Engineer: The target is the Clp protease adaptor ClpS from Pelagibacterium: MSDTSTEKSTKTITKPEKPRLHKVILVNDDFTPREFVVTVLKKVFALTEDEAYARMMTAHTHGVCTIAVYTREVAETKAEDAIEAGQRAGFPLMVTTEPEE

The starting design is an 88-residue minibinder: SEEEFRRLQELRIALIEILEEFLRDPGLRKRGVRAFHRQVRHSAPGEGAKRVEREFSRRIEELEELGEAGDDEEFERAVRRLIEELRQ

This is the structural model for those sequences.
């Protein structure tokens, strides 16, 4: 067996390509109530109350906060779910995605 | 439909409020404009809302470009023009 690096490296050959991850980003807005933001972060993104509050406050103080990171398709679904929740409650909850570098 | 009309009016009001936030906080002019675009696209459930989204698509892309370039004066001018159009 001349595969000196390859028994460990041939597993690399059979590995699927690494999926490109995407951030879901909360963008501050002055009209969505803080309590509602926390609620959405808990329900849609499965954050604890402390985690959700911290992310909401980060967006408030810095303008933006990364909520979580997922594969592209999941990140898009999460962003749309958050936006829909805001629209149903009458709030312009600001969420976007971008690739994680 | 009546629900579609109501949603369109609520969307228009919310879009104006968000655009005014971009005037107040320059830090929102990159990711904020991207999030704004998502609000418009998500809120287009009928033909009337889709027509509004198409009419504003190029304007929103221009805002994205101006925000990325840091052209604050041009960004603000474009935002104020868009707010005025939305109010009509």
């Amino acid at each position: 067996m001349s595969d000196t690096s390859t028994e460990k490296s041939t597993k690399t050959i059979t590995k699927p390509e690494k999926p490109r991850l995407h951030k879901v980003i909360l963008v501050n807005d002055d009209f969505t109530p803080r309590e509602f933001v926390v609620t959405v972060l808990k329900k849609v993104f499965a954050l604890t109350e402390d985690e959700a509050y911290a992310r909401m406050m980060t967006a408030h103080t810095h303008g933006v906060c990364t909520i979580a990171v997922y594969t592209r398709e999941v990140a898009e679904t999460k962003a749309e779910d958050a936006i829909e929740a805001g629209q149903r409650a009458g709030f312009p909850l600001m969420v976007t995605t971008e690739p994680e570098e | 439909s009546e629900e579609e009309f109501r949603r369109l009016q609520e969307l228009r009001i919310a879009l104006i409020e968000i655009l005014e936030e971009f005037l107040r906080d320059p830090g929102l002019r990159k990711r904020g404009v991207r999030a704004f675009h998502r609000q418009v696209r998500h809120s287009a459930p009928g033909e009337g809302a889709k027509r509004v989204e198409r009419e504003f698509s190029r304007r929103i892309e221009e805002l994205e470009e101006l925000g990325e370039a840091g052209d604050d004066e041009e960004f603000e001018r474009a935002v104020r023009r868009l707010i005025e159009e939305l109010r009509q």

How does it sit?

Analyst: Every structure and outcome here comes from a prediction model, not an experiment. The binder's first helix lays Glu17 against target Phe31, and Ile18 against target Pro92 and Met94. Its second helix crosses the target's strands and reaches a helix, where binder Arg38 pairs with target Glu76 and binder Gln39 hydrogen-bonds to target Gln87. Each mutant is compared with the reference, the best design so far.

Engineer: What does Q39H do?

Analyst: Computed binding goes down. Binder Gln39 hydrogen-bonds to target Gln87 and the backbone of Leu93, and rests on Pro92. Histidine's rigid ring may not reproduce the reach of that flexible amide, but the mutant has no reliable pose to check.

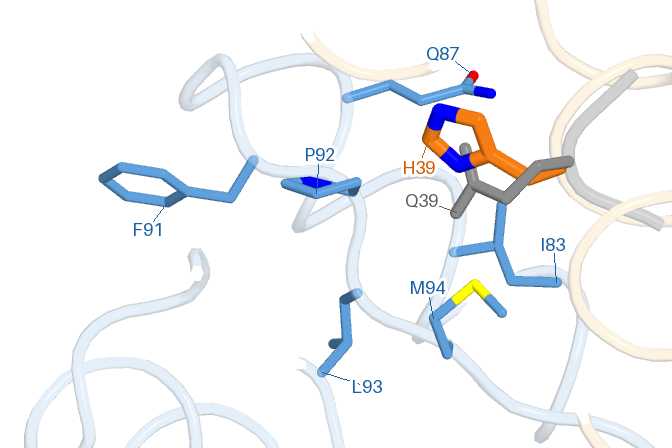
Q39H near target Gln87, Pro92 and Leu93, with the old side chain gray, the new one orange and target residues blue. Only one of the repeated predictions is pictured each time, with dashes for its possible hydrogen bonds; the discussion ignores those that don't recur across predictions.

Engineer: And E17D/I18V/R38A together?

Analyst: This mutant is expected to be a much weaker binder. All three side chains shrink, at positions that touch target Phe31, Pro92 and Met94 and, for binder Arg38, Glu76, Ile83, Thr96 and Thr97. The placement becomes uncertain, and no single edit can be blamed.

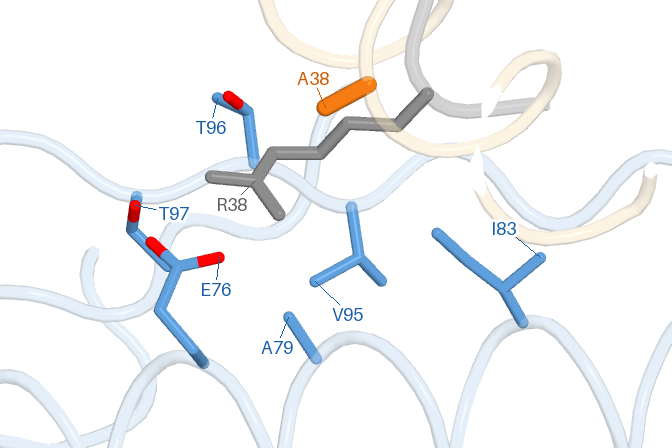
R38A laid onto the earlier design's pose, near target Glu76, Ile83, Thr96 and Thr97.

Engineer: What about L28I?

Analyst: It is superior by the score and becomes the reference. In the binder's second helix, Leu28 touches only target Gly63, while isoleucine also meets target Val27. Branching closer to the backbone seems to suit this small nonpolar patch.

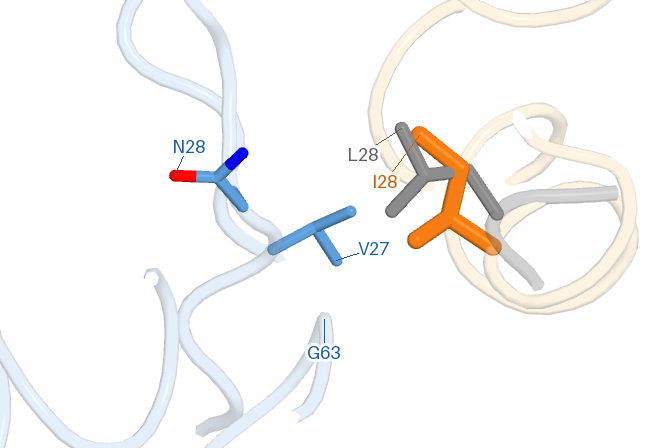
L28I beside target Val27, Asn28 and Gly63.

Engineer: How does R38M fare?

Analyst: Computed binding falls. In the reference, binder Arg38 forms salt bridges with target Glu76 and Glu80, hydrogen-bonds to Thr96 and Thr97, and lies against Ile83. Methionine keeps nonpolar contact, with target Ala79, Ile83 and Thr96, but cannot supply the charged tip, which probably explains the drop. Binder His42 also loses its hydrogen bond to target Glu80.

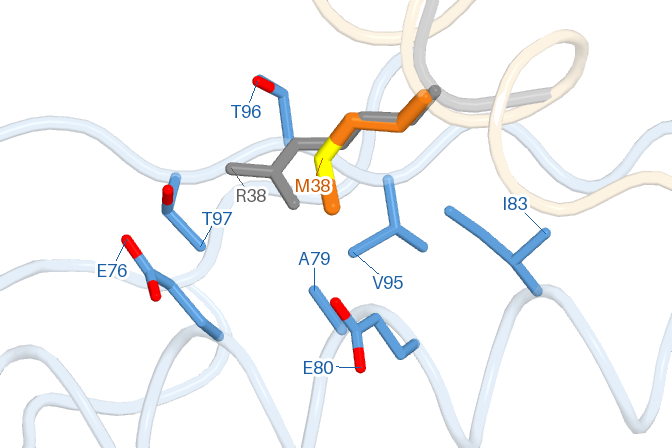
R38M among target Glu76, Ala79, Glu80, Ile83 and Thr96.

Engineer: What happens with E10Q?

Analyst: Computed binding is essentially unchanged, so the reference stays. The edit removes a charge from the binder's first helix, where neither side chain makes lasting contact with the target.

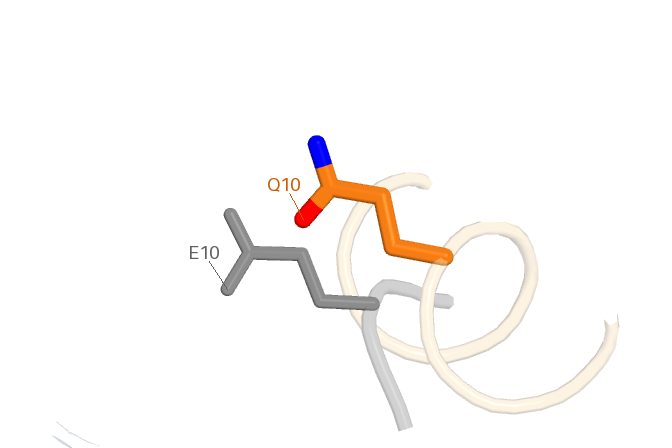
E10Q, with no target residue close enough to draw.

Engineer: And R38L?

Analyst: It is far inferior by the score, and no dependable pose emerges. Like methionine, leucine cannot pair with the target's glutamates or hydrogen-bond to its threonines. Its shorter, branched shape may also fit less well along target Ile83.

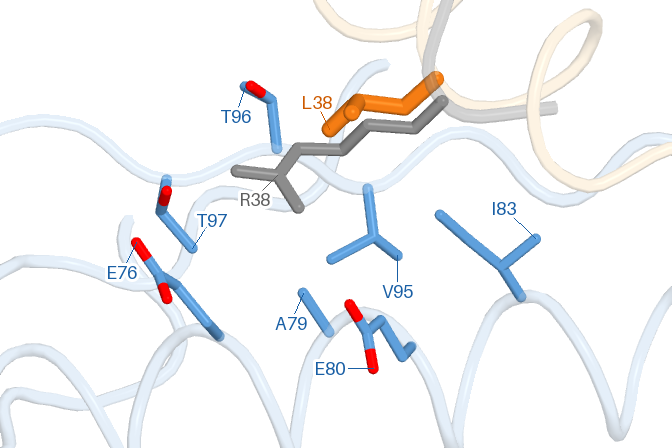
R38L near target Glu76, Glu80, Ile83 and Thr96.

Engineer: What does Q39S give?

Analyst: An expected weaker binder. The hydrogen bond from the binder's backbone to target Gln87 survives, but the side chain's bonds to Gln87 and Leu93 go, along with its contact with Pro92. Serine is polar but apparently too short to span the gap.

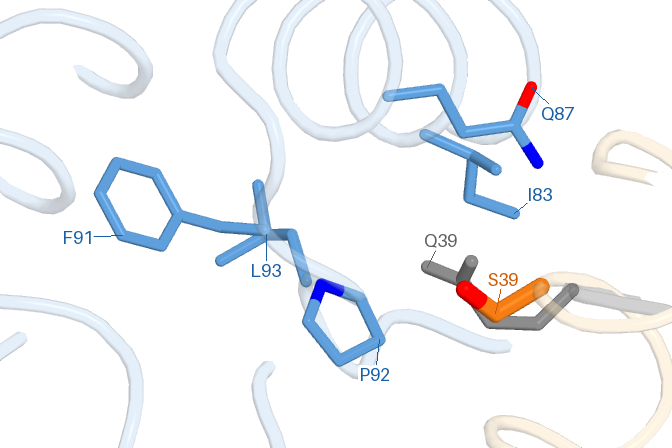
Q39S near target Gln87, Pro92 and Leu93.

Engineer: How about G27R?

Analyst: Computed binding goes up, and this mutant is the new reference. Gly27, in the binder's second helix, has no steady partner. Arginine reaches out to lie against target His62 and hydrogen-bond to the backbone of Thr61, which plausibly helps by widening the interface.

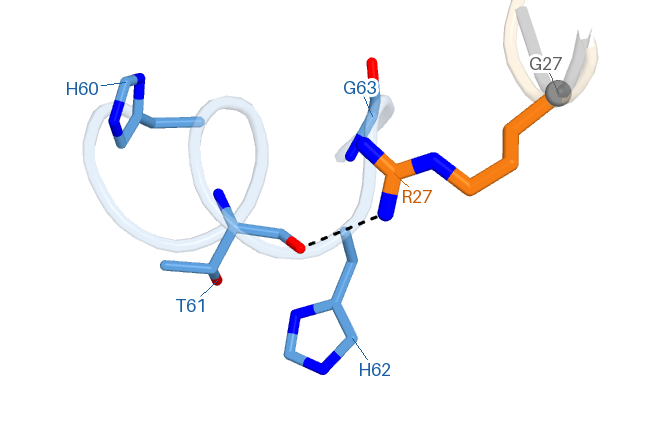
G27R beside target Thr61 and His62.

Engineer: What comes of A14I/E21S/R27G?

Analyst: It is expected to be a stronger binder, and all three edits carry forward. Binder Ala14 touches only target Pro92, whereas isoleucine also covers Gln87, Gly90 and Phe91. Binder Glu21 hydrogen-bonds to the target's backbone but puts a negative charge beside Asp29 and Asp30; serine removes that charge and only grazes the loop. Returning to glycine gives up the contacts with target Thr61 and His62. Fuller packing and less repulsion may outweigh that loss, though their shares cannot be separated.

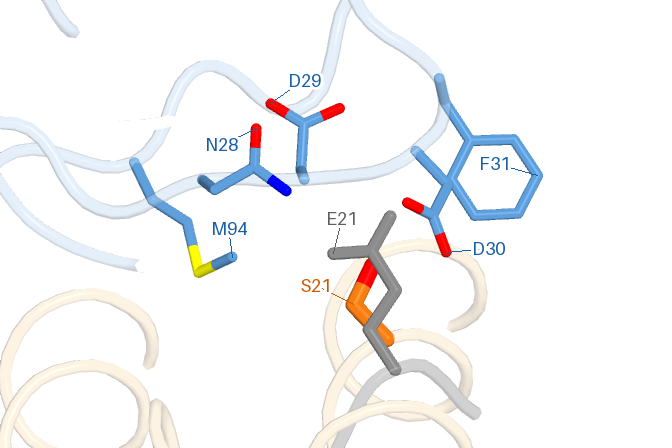
E21S beside target Asp29, Asp30 and Phe31.

Engineer: What is the effect of R31H?

Analyst: The mutant is inferior by the score. Binder Arg31 rests on target Ile25 and forms a salt bridge with Glu98, despite the like charge of nearby Lys23. Histidine touches target Ile25, Val64 and Thr96, but offers Glu98 only a hydrogen bond. The charge pair seems worth more than the added packing.

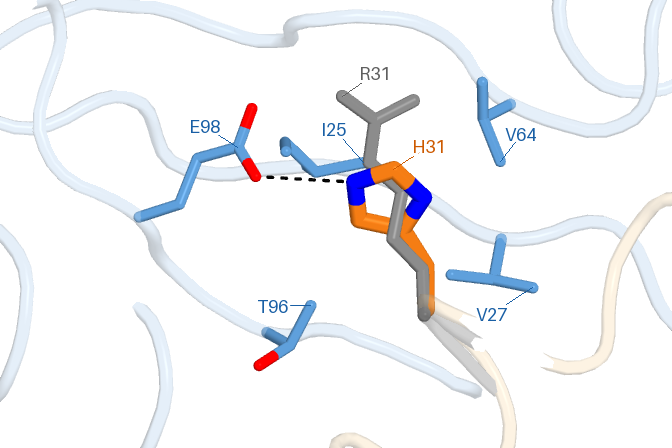
R31H near target Ile25, Val64, Thr96 and Glu98.

Engineer: And I14V/S21I/Q39L?

Analyst: Computed binding drops sharply. Binder Val14 keeps only target Pro92, and binder Ile21 brings a nonpolar group to the edge of target Asp29 and Asp30. Binder Leu39 touches target Pro92 but loses the hydrogen bonds to Gln87 and Leu93. Any of these could contribute.

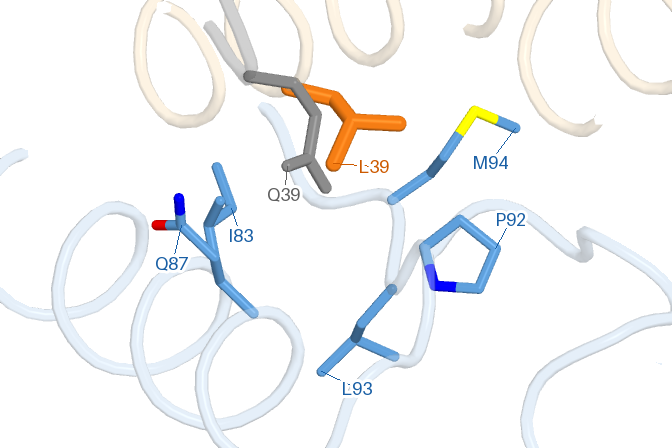
Q39L near target Gln87, Pro92 and Leu93.

Engineer: What about I14L?

Analyst: It is expected to be a weaker binder. Leucine meets the same target residues as isoleucine: Gln87, Gly90, Phe91 and Pro92. The contacts therefore do not explain the result, though the different branching might alter the fit.

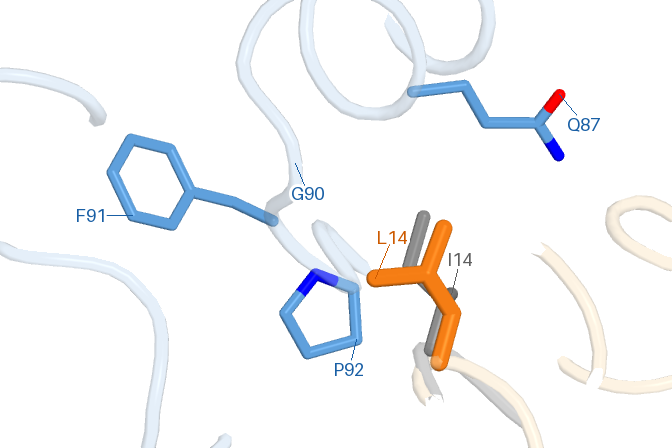
I14L against target Gln87, Gly90, Phe91 and Pro92.

Engineer: How does I28F compare?

Analyst: By the score, it is far inferior. Phenylalanine keeps target Gly63 but loses Val27, and elsewhere binder Ile14 comes away from target Gln87, Gly90 and Phe91. The ring may be too bulky here, shifting how the binder sits.

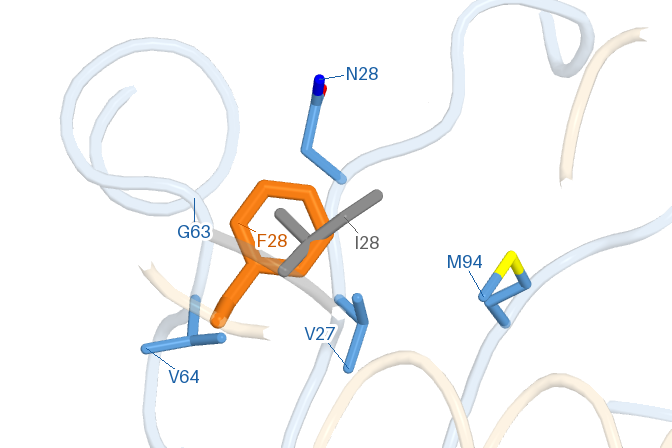
I28F near target Val27, Gly63 and Val64.

Engineer: What does G27R do in the current reference?

Analyst: Computed binding rises, so Arg27 is carried forward. Where glycine has no partner, arginine again hydrogen-bonds to the backbone of target Thr61 and leans on His62. Since it helps in both backgrounds, the earlier three-edit gain probably came despite its removal.

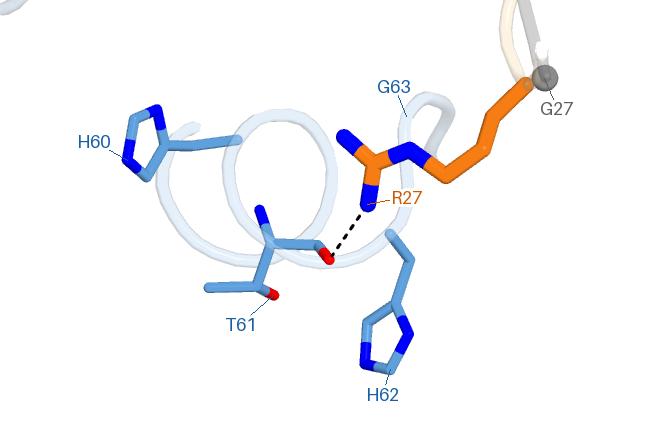
G27R alongside target Thr61 and His62.

Engineer: And R31H, with binder Arg27 present?

Analyst: Computed binding goes down. Histidine again adds contact with target Thr96 and trades the Glu98 salt bridge for a hydrogen bond. Binder Ile14 also slips off target Gln87, Gly90 and Phe91. The repeat supports a preference for a long, positive side chain at binder position 31.

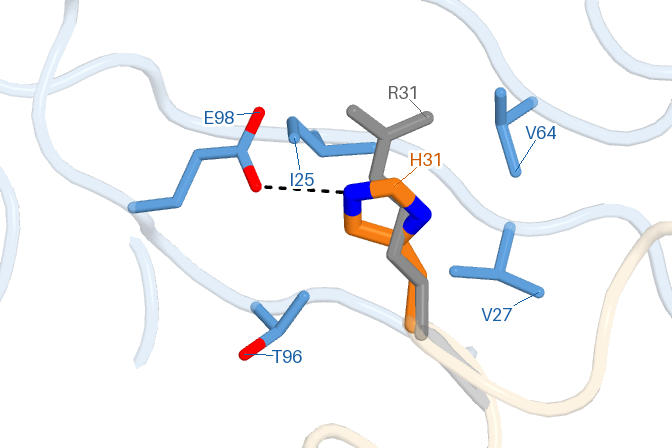
R31H among target Ile25, Val64, Thr96 and Glu98.

Engineer: What happens with S21Y?

Analyst: The mutant is expected to be a far weaker binder. In this reference, binder Ser21 touches target Asp29 and hydrogen-bonds to the backbone of Asp30. Tyrosine lies against target Asn28, Asp29 and Asp30, with its hydrogen bond going to Asn28 instead. Meanwhile binder Glu17, Glu20 and Arg31 lose contact with target Pro92, Phe31 and Val64, respectively. The large ring probably displaces its neighbours.

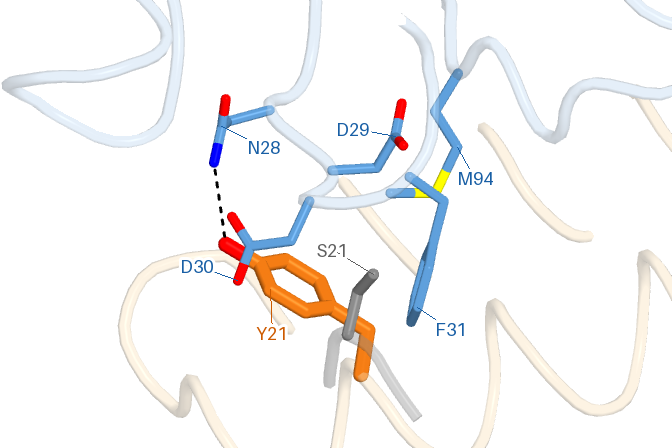
S21Y beside target Asn28, Asp29 and Asp30.

Engineer: How about E17K/R38E/Q39M?

Analyst: Computed binding falls steeply. Binder Lys17 keeps the contacts with target Phe31 and Pro92. Binder Glu38 loses arginine's salt bridges and hydrogen bonds, and brings a negative charge toward target Glu76 and Glu80. Binder Met39 touches target Ile83 in place of bonding to Gln87 and Leu93. Earlier single edits make positions 38 and 39 the likely causes, but this mutant isolates neither.

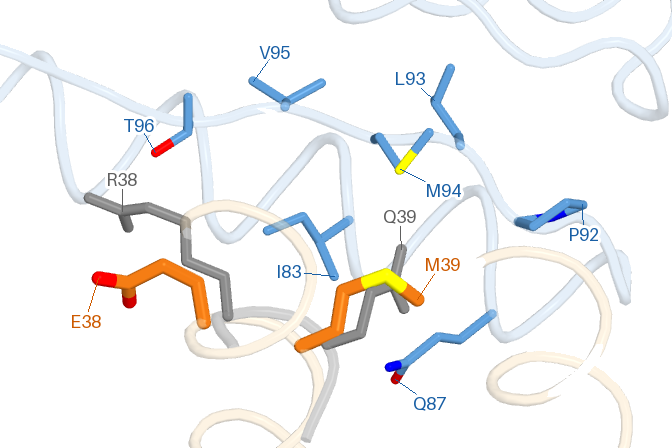
R38E and Q39M near target Ile83, Gln87, Leu93 and Thr96.

Engineer: And A78V?

Analyst: It is about level by the score, and the reference stands. The position lies in the binder's fourth helix, where neither alanine nor valine engages the target.

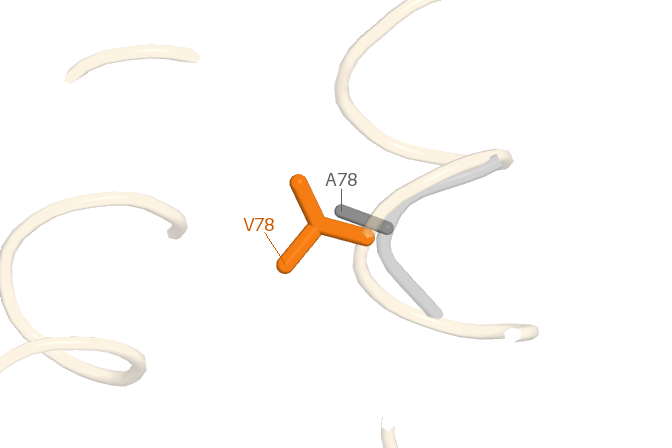
A78V, with no target residue near enough to be drawn.

Engineer: Which design comes out best overall?

Analyst: The one carrying A14I/E21S/G27R/L28I. It is expected to be a much stronger binder than the start, and its interface is predicted with confidence.

Its sequence is: SEEEFRRLQELRIILIEILESFLRDPRIRKRGVRAFHRQVRHSAPGEGAKRVEREFSRRIEELEELGEAGDDEEFERAVRRLIEELRQ

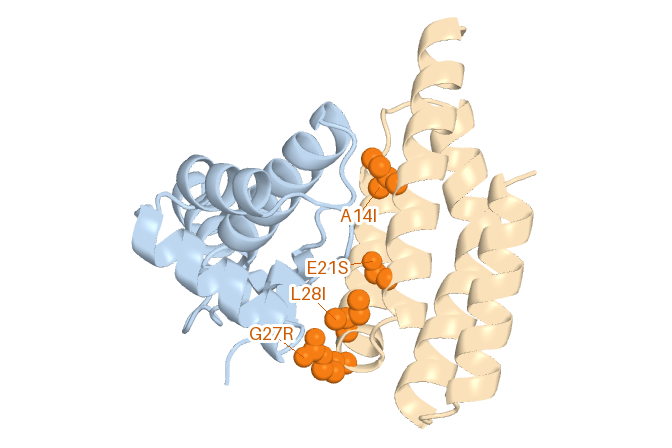
The whole final complex, with the target pale blue, the binder pale orange and side chains that differ from the start as orange spheres.

Engineer: So what does this target want from a binder?

Analyst: On the binder's second helix, the predictions favor long side chains with polar tips. Arg38 serves target Glu76, Glu80, Thr96 and Thr97, and Gln39 links target Gln87 with the Leu93 backbone. Arg31 pairs with target Glu98, and Arg27 reaches target Thr61 and His62.

They also favor isoleucine at binder position 14, over the target's Gly90 to Pro92 loop, and at position 28, against target Val27 and Gly63. Beside target Asp29 and Asp30, a small, neutral serine appears to suit binder position 21, although it arrives only alongside other edits. Binder Ile18 and Ala35 on target Met94, and binder His42 by target Glu80 and Glu84, also contribute contacts, but are never tested alone.

The predictions argue against aromatic bulk at binder positions 21 and 28, leucine at 14, histidine at 31, and giving up the charge at 38 or the amide at 39. The edits away from the interface, at 10 and 78, leave computed binding about where it is.